# Side-chain swaps in a minibinder for a YceI-like protein

The target is a lipid/polyisoprenoid-binding YceI-like domain-containing protein from Flavobacterium.

Target sequence: MRKIIIMPMLLASFIVFSQEKIVTKSAAITLEASVPSFQPVAGTNSNVTFVLNPATGEVASLALMKGFQFEMALMEEHFNENYMETDKYPKAVFRGQIEGFDIKSLTEDYKDYIIKGKLELHGKSKDIKAAAKITKTGPRITIISDFAVNASDFSIPIPSLIKYKLDDKVKVQIIAVLK

Starting binder sequence: SDEGGGTPEENEKVHRKLMKKLLELFFLLLKAEYSLKNKKKYNKHIKIAKDLYKDIKSKINKEVKNKKIKEHLFEILNDLKEAMEKIIEKYESQ

In silico complex, binder last:
Amino acid sequence: MRKIIIMPMLLASFIVFSQEKIVTKSAAITLEASVPSFQPVAGTNSNVTFVLNPATGEVASLALMKGFQFEMALMEEHFNENYMETDKYPKAVFRGQIEGFDIKSLTEDYKDYIIKGKLELHGKSKDIKAAAKITKTGPRITIISDFAVNASDFSIPIPSLIKYKLDDKVKVQIIAVLK
Amino acid sequence: SDEGGGTPEENEKVHRKLMKKLLELFFLLLKAEYSLKNKKKYNKHIKIAKDLYKDIKSKINKEVKNKKIKEHLFEILNDLKEAMEKIIEKYESQ
């Protein structure tokens, strides 16, 4: 009887620890770059891992760079072969903190937050400050974050002798739905 | 002449098609510029870019009825031609 009682208590403790983090593997990242006179070019990765610790507001995200899809095959080839060098640098990793996060303060209305952290991309690391909007509906937490990165900050030069060149600034949107 | 030629639907379709081809030419030229130190890759991309330039020029003349759209497409094509010439000059000068 005592051994049976101990076993249930251990299982309950293990379950509590395993529920401290909320994870999705289907977060979406959209990258957008401007080319003057043309429509913006965009790539989307819908298989992004996003992790939230609801007790602390710590976040982490991982994207496999070969998971980005572009409508134009030439842009996708350029992205993988020349721009990001995805064979050599296969992933982007972010680790950060939602400032002032309190899960009990979330409502069905979006609330504005700042996420600060470190982005590791193309073999370089840079501190990022990103705006985010967070809402909670029942158990579902939705995080939408918009920020920009400069390719040159990650040693991704854009040499061009042409009038129409890709903007160094890349707009990034992350959408994570956590349950 | 056919300054306002073609229907709005026909003009939009051909304009969108040729703008996509112009963007393809832009990325080919960019890939060629990235490849200036790799003879094999440079030659591949610049050859395809030259062929695509000729194809786009022919298609603008043949398929674009609206004068305003034609002038806009040629403006972009001529800018890309100038860029292509600069890339070739840089390759040959190194």
């Amino acid at each position: 009887m005592r051994k049976i009682i101990i076993m249930p208590m251990l299982l309950a403790s293990f379950i509590v620890f395993s529920q401290e983090k909320i994870v999705t593997k289907s977060a979406a990242i959209t990258l957008e770059a401007s080319v003057p006179s043309f429509q913006p070019v965009a790539g989307t990765n819908s298989n992004v891992t996003f992790v939230l610790n609801p007790a602390t507001g710590e976040v982490a995200s991982l994207a496999l760079m070969k998971g980005f899809q572009f409508e134009m095959a030439l842009m996708e080839e350029h992205f993988n072969e020349n721009y990001m060098e995805t064979d050599k640098y296969p992933k982007a990793v972010f680790r950060g903190q939602i400032e002032g996060f309190d899960i009990k303060s979330l409502t069905e209305d979006y609330k504005d937050y700042i996420i600060k952290g470190k982005l590791e991309l193309h073999g370089k690391s840079k501190d990022i400050k990103a705006a985010a909007k967070i809402t909670k509906t029942g158990p579902r937490i939705t995080i939408i974050s918009d920020f920009a990165v400069n390719a040159s900050d990650f040693s991704i030069p854009i040499p061009s002798l042409i009038k129409y060149k890709l903007d160094d600034k890349v707009k990034v949107q992350i959408i994570a739905v956590l349950k | 002449s056919d300054e306002g030629g073609g229907t709005p639907e026909e003009n939009e379709k051909v304009h969108r098609k040729l703008m996509k081809k112009l963007l393809e030419l832009f990325f080919l030229l960019l890939k060629a510029e990235y490849s200036l130190k790799n003879k094999k890759k440079y030659n591949k991309h610049i050859k395809i870019a030259k062929d695509l330039y000729k194809d786009i020029k022919s298609k603008i003349n043949k398929e674009v009825k609206n004068k305003k759209i034609k002038e806009h497409l040629f403006e972009i094509l001529n800018d890309l031609k100038e860029a292509m010439e600069k890339i070739i000059e840089k390759y040959e000068s190194q």

All structures and binding effects here are model predictions, and experiments might show something different.

## Binder helices 1 and 3 at the target surface

Computed scoring of the binder swap E24->G places it level with the starting design, which remains the running best. On binder helix 1, the glutamate rests against target M72 and L74, while glycine hardly reaches either. Losing the side chain costs nothing evident, so those contacts probably contribute little.

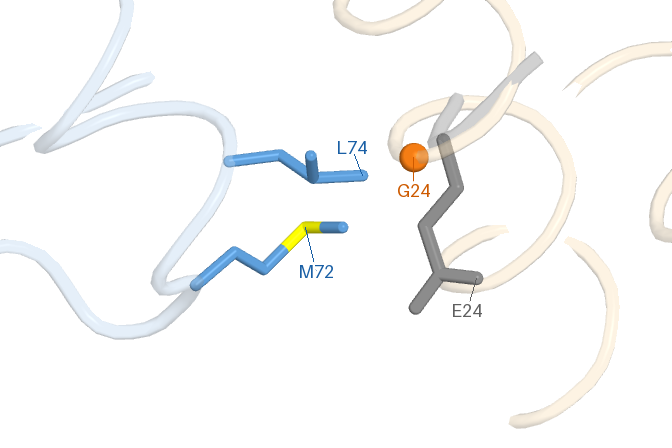
E24->G beside target M72 and L74, with the old side chain in gray, the new one in orange and target residues in blue. These views use one predicted model apiece and draw its polar contacts as dashes; the text counts only contacts that most of the models share.

The predicted effect of I76->Y/A83->L, both on helix 3, is neutral, and neither swap is kept. Position 76 moves from target Y164 to S37, while L83 adds target L161 and K165 to alanine's contact with I162. Other contacts come and go, including the loss of binder D79's salt bridge to target K163, so gains and losses may cancel.

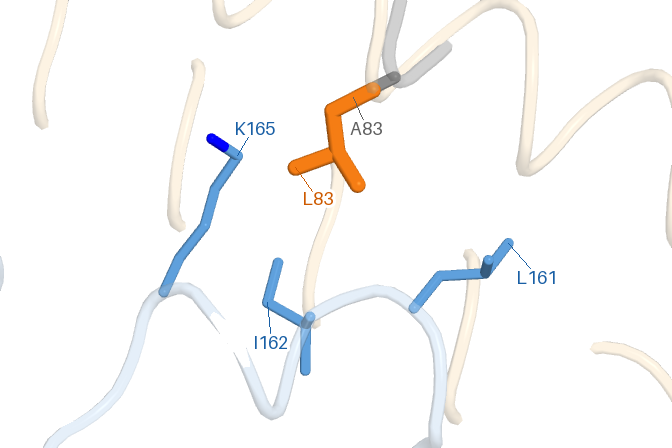
A83->L with target L161, I162 and K165.

Applied to this binder, R16->K/K31->L is predicted to benefit binding, and this helix 1 pair joins the running best. Position 16 has no lasting target contact with either residue. K31 forms salt bridges with target E77 and E81, whereas leucine lies against E77 and H78.

Binder helix 2 now engages the two glutamates, with K41 pairing with target E81 and H45 hydrogen bonding to target E77. That rearrangement could explain the gain, though neither swap is tested alone.

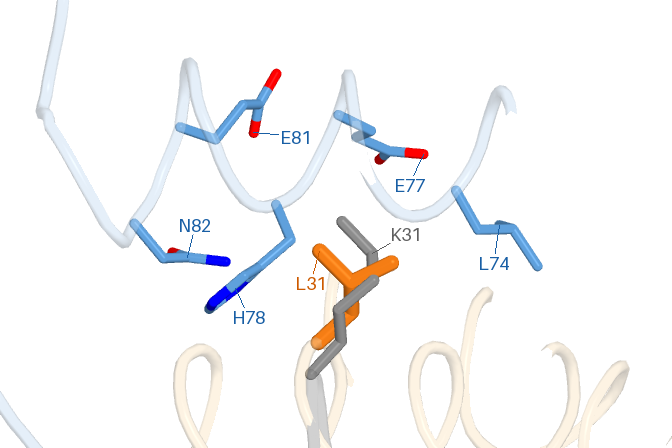
K31->L among target L74, E77, H78, E81 and N82.

## Along the middle of helix 1

E24->F is worth a look, because it is predicted to impair binding. The ring meets the same target residues as the glutamate, M72 and L74, so the contacts alone don't explain the drop. Since glycine is tolerated, excess bulk is a plausible cause. E24 stays.

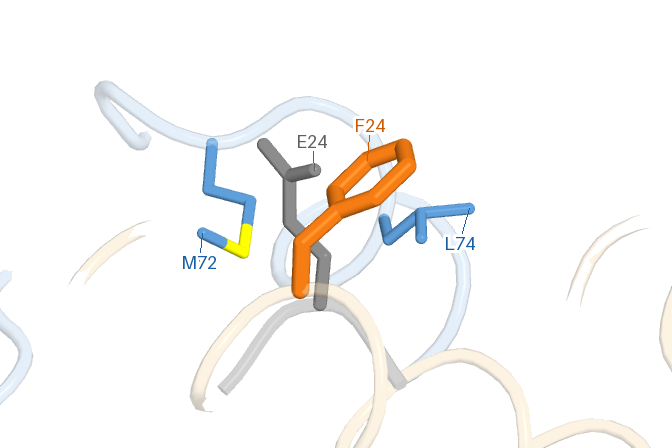
E24->F next to target M72 and L74.

Once L29->F is made, the binder is expected to grip the target about as tightly as the running best does. Leucine has no consistent target partner here, and the larger ring only grazes target I162. The position seems too peripheral for extra size to help, and L29 is retained.

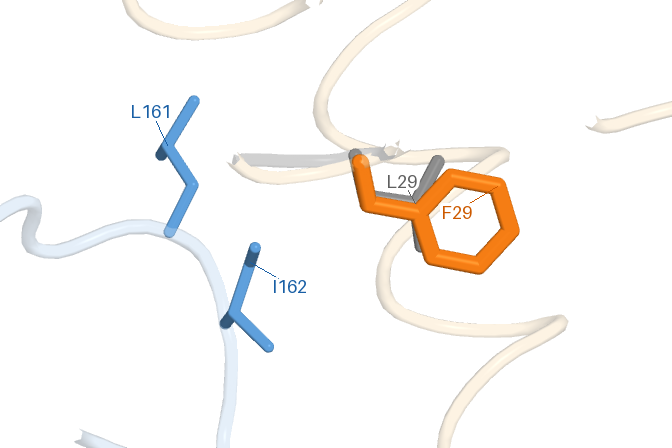
L29->F with target L161 and I162.

Against the running best, L28->F is predicted to make a far poorer binder, and it is dropped. Both side chains touch target L74, but with phenylalanine the hydrogen bond from binder H45 to target E77 disappears. A rigid ring may crowd this spot enough to disturb the neighboring polar contact.

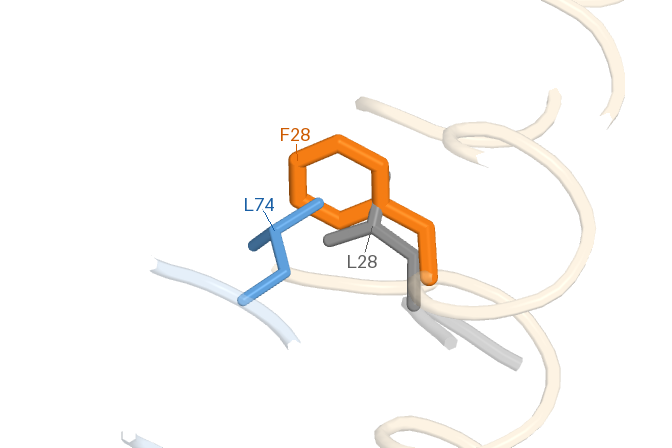
L28->F beside target L74.

## Target H78, E81 and the P159 loop

Computed scoring puts L31->R level with the running best, so leucine stays. Arginine preserves the packing against target E77 and H78, forms salt bridges with E77 and E81, and hydrogen bonds to N82. However, binder K41 loses target E81, and binder F27 loses target M72 and L74. The new bonds appear to replace existing interactions with no net benefit.

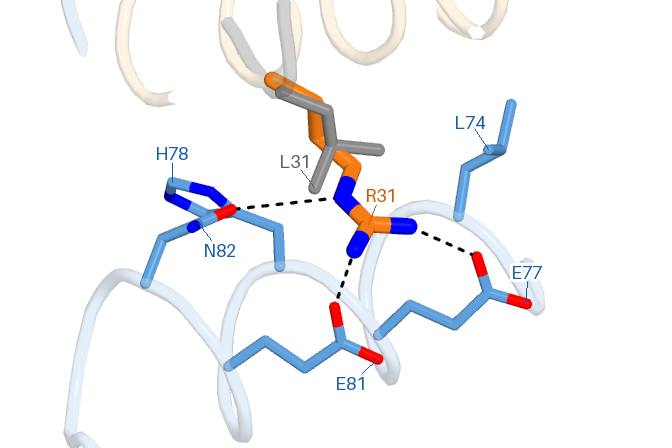
L31->R among target L74, E77, H78, E81 and N82.

For E33->Y, the modelled effect is favorable, and this candidate becomes the running best. On helix 1, the glutamate touches target P159 and hydrogen bonds to the backbone of S160. Tyrosine gives up that bond and lies against P159 and L161. These nonpolar target residues may prefer a ring to a negative charge, which is costly to shield from water.

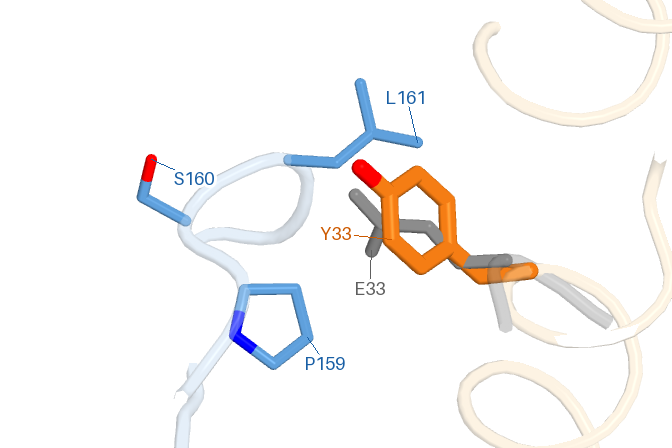
E33->Y alongside target P159, S160 and L161.

L30->F is predicted to be severely detrimental to binding, and it is not carried forward. This helix 1 leucine touches both H78 on a target helix and P159 on a target loop. Phenylalanine keeps P159 but trades H78 for L161. The size of the loss suggests that leucine's shape fits between helix and loop in a way that a flat ring cannot.

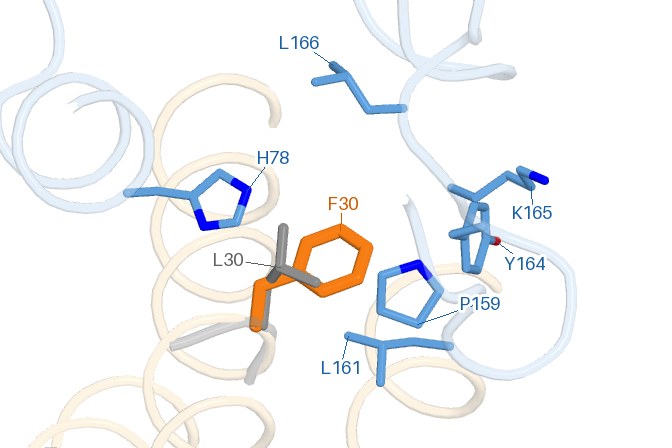
L30->F with nearby target residues, including H78, P159 and L161.

Y34->D deserves a look, because it leaves predicted binding about where it is. Tyrosine, on helix 1, spreads over target H78, N82 and P159. The much shorter aspartate loses P159 but still touches N82 and hydrogen bonds to H78, perhaps making up for the missing ring. The running best keeps Y34.

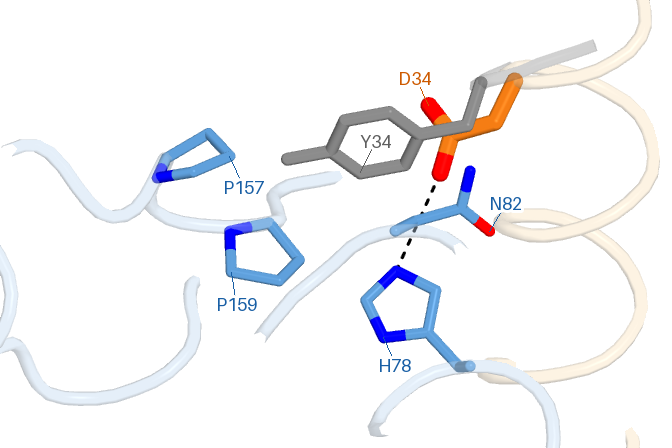
Y34->D with target H78, N82, P157 and P159.

With K41->M in place, the binder is expected to hold the target far more loosely than the running best does. Lysine reaches from helix 2 to form a salt bridge with target E81, while uncharged methionine finds no stable partner. Binder Y34 also loses target P159. The charge pair seems important, and K41 stays.

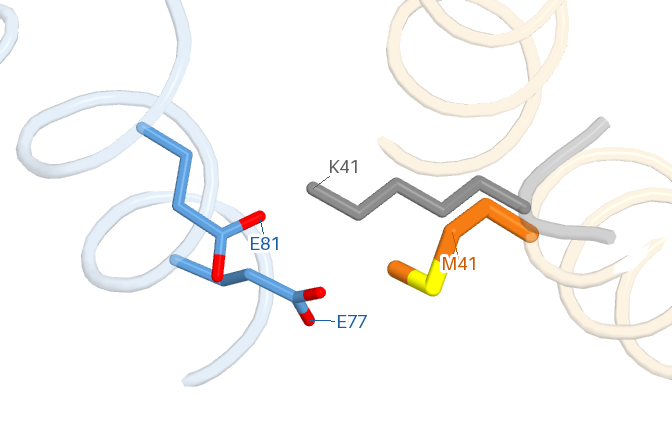
K41->M near target E77 and E81.

Compared with the running best, L31->H is predicted to leave binding essentially unchanged, and it is not adopted. Leucine contacts target L74, E77 and H78. Histidine packs against the latter two and hydrogen bonds to the backbone of L74 and H78. Leucine, arginine and histidine all lie against E77 and H78, which may matter more than their differing polarity.

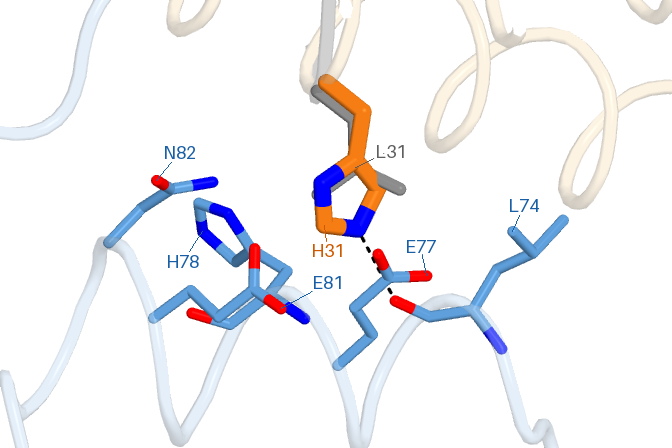
L31->H among target L74, E77, H78, E81 and N82.

## Around target L74 and F38

Computed scoring places L28->A above the running best, and this candidate takes over. Leucine presses against target L74, whereas alanine only brushes it, and binder E24 loses its L74 contact too. With phenylalanine far worse and alanine better, position 28 appears short of room. A small side chain that also favors helices may let the surfaces settle together more comfortably.

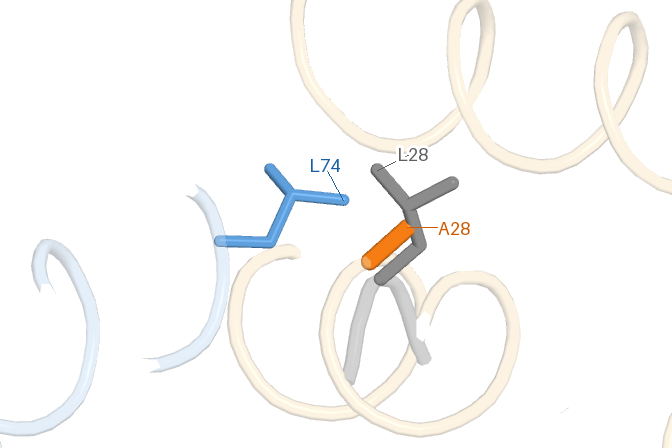
L28->A beside target L74.

The computed effect of I76->F is neutral. In the running best, this helix 3 isoleucine touches target F38, and phenylalanine extends that to S37 and Y164. The ring is accommodated, but its wider reach brings no evident advantage, so I76 remains.

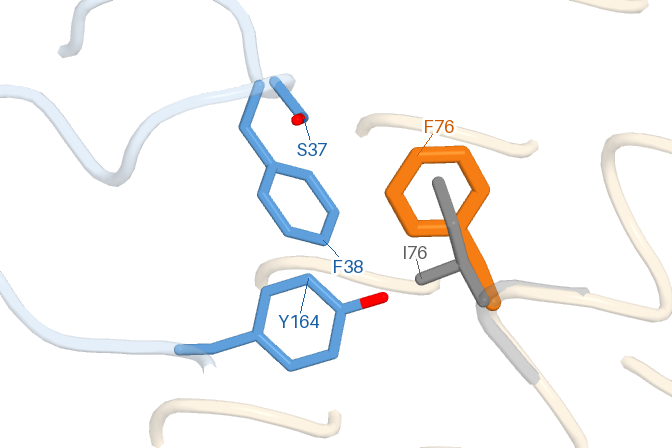
I76->F with target S37, F38 and Y164.

## Binder helix 2 and the length of helix 1

Applied to the running best, D51->E is predicted to be neutral for binding. Neither acid makes sustained contact with the target from this helix 2 position. The swap preserves the charge and adds only a methylene group, which fits the lack of effect. D51 stays.

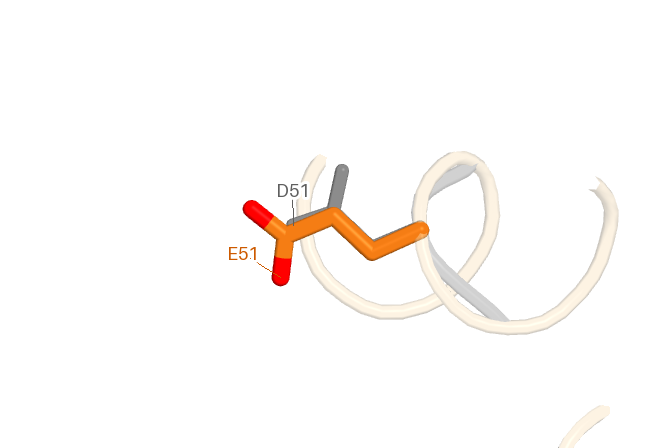
D51->E on the binder, with no target residue close enough to draw.

Y33->K merits a look, because it hardly moves predicted binding. Lysine gives up tyrosine's packing against target P159 and L161 and hydrogen bonds to the backbone of S160, as glutamate does. Tyrosine's earlier gain may therefore owe more to removing the negative charge than to adding a ring. Shifts elsewhere, such as binder L29 reaching target L161, could also compensate. Y33 is kept.

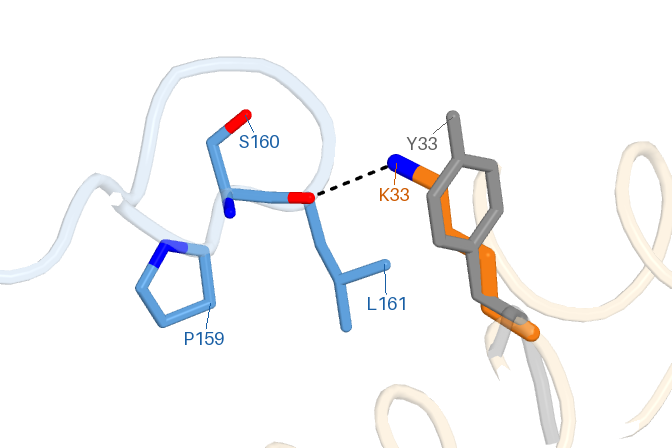
Y33->K alongside target P159, S160 and L161.

After F27->Y, the binder is expected to grip about as tightly as the running best, which keeps F27. Both rings sit against target M72, L74, M75 and H78, but tyrosine loses L166. Among other shifts, binder Y33 loses target P159 and L161, while binder E75 gains a salt bridge to target K163. This largely nonpolar patch seems to tolerate a hydroxyl without rewarding it.

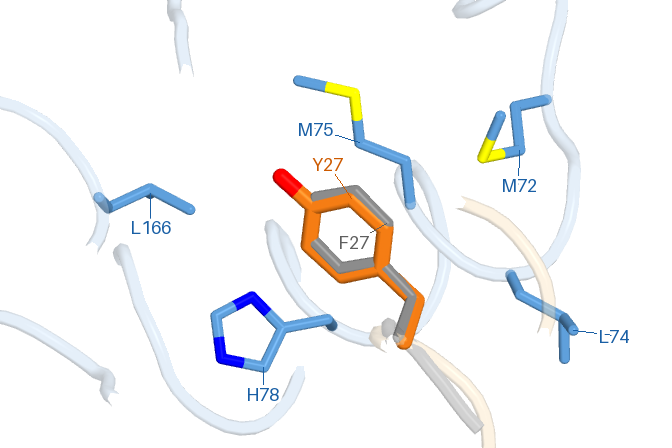
F27->Y among target M72, L74, M75, H78 and L166.

Against the running best, M19->L is predicted to give an equivalent binder, so M19 stays. Methionine and leucine both lean on target F38 from helix 1, suggesting that either medium-sized nonpolar side chain can cover that ring.

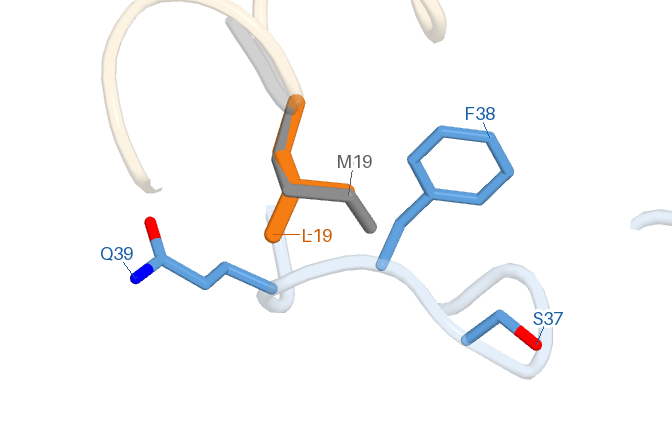
M19->L near target S37, F38 and Q39.

## The whole interface

The best design overall carries R16->K/L28->A/K31->L/E33->Y and is predicted to bind far better than the start, with a confidently modelled interface.

Final binder sequence: SDEGGGTPEENEKVHKKLMKKLLELFFALLLAYYSLKNKKKYNKHIKIAKDLYKDIKSKINKEVKNKKIKEHLFEILNDLKEAMEKIIEKYESQ

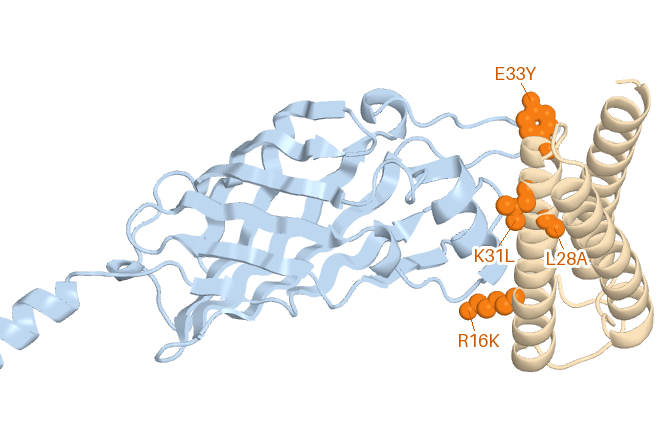
The final complex, with the target in pale blue, the binder in pale orange and side chains that differ from the start as orange spheres.

The predictions favor a mostly nonpolar face on binder helix 1. Binder M19, L22 and L23 cover target F38, while F26 meets target V35, L161, Y164 and K165, and an aromatic ring at 27 sits against target M72, L74, M75 and H78. Position 30 does best with leucine, of the two residues compared. Position 31 accepts leucine, arginine or histidine against target E77 and H78, position 33 accepts tyrosine or lysine, and position 34 accepts tyrosine or aspartate.

Polar contacts flank this face. The best supported is binder K41's salt bridge to target E81. Binder H45 also bonds to target E77, and binder D79 to target K163 and Y164, though neither position is varied here.

Near target L74, the predictions favor leaving room, especially with alanine at binder position 28. They argue against phenylalanine at 24, 28 or 30, glutamate at 33, and giving up the positive charge at 41.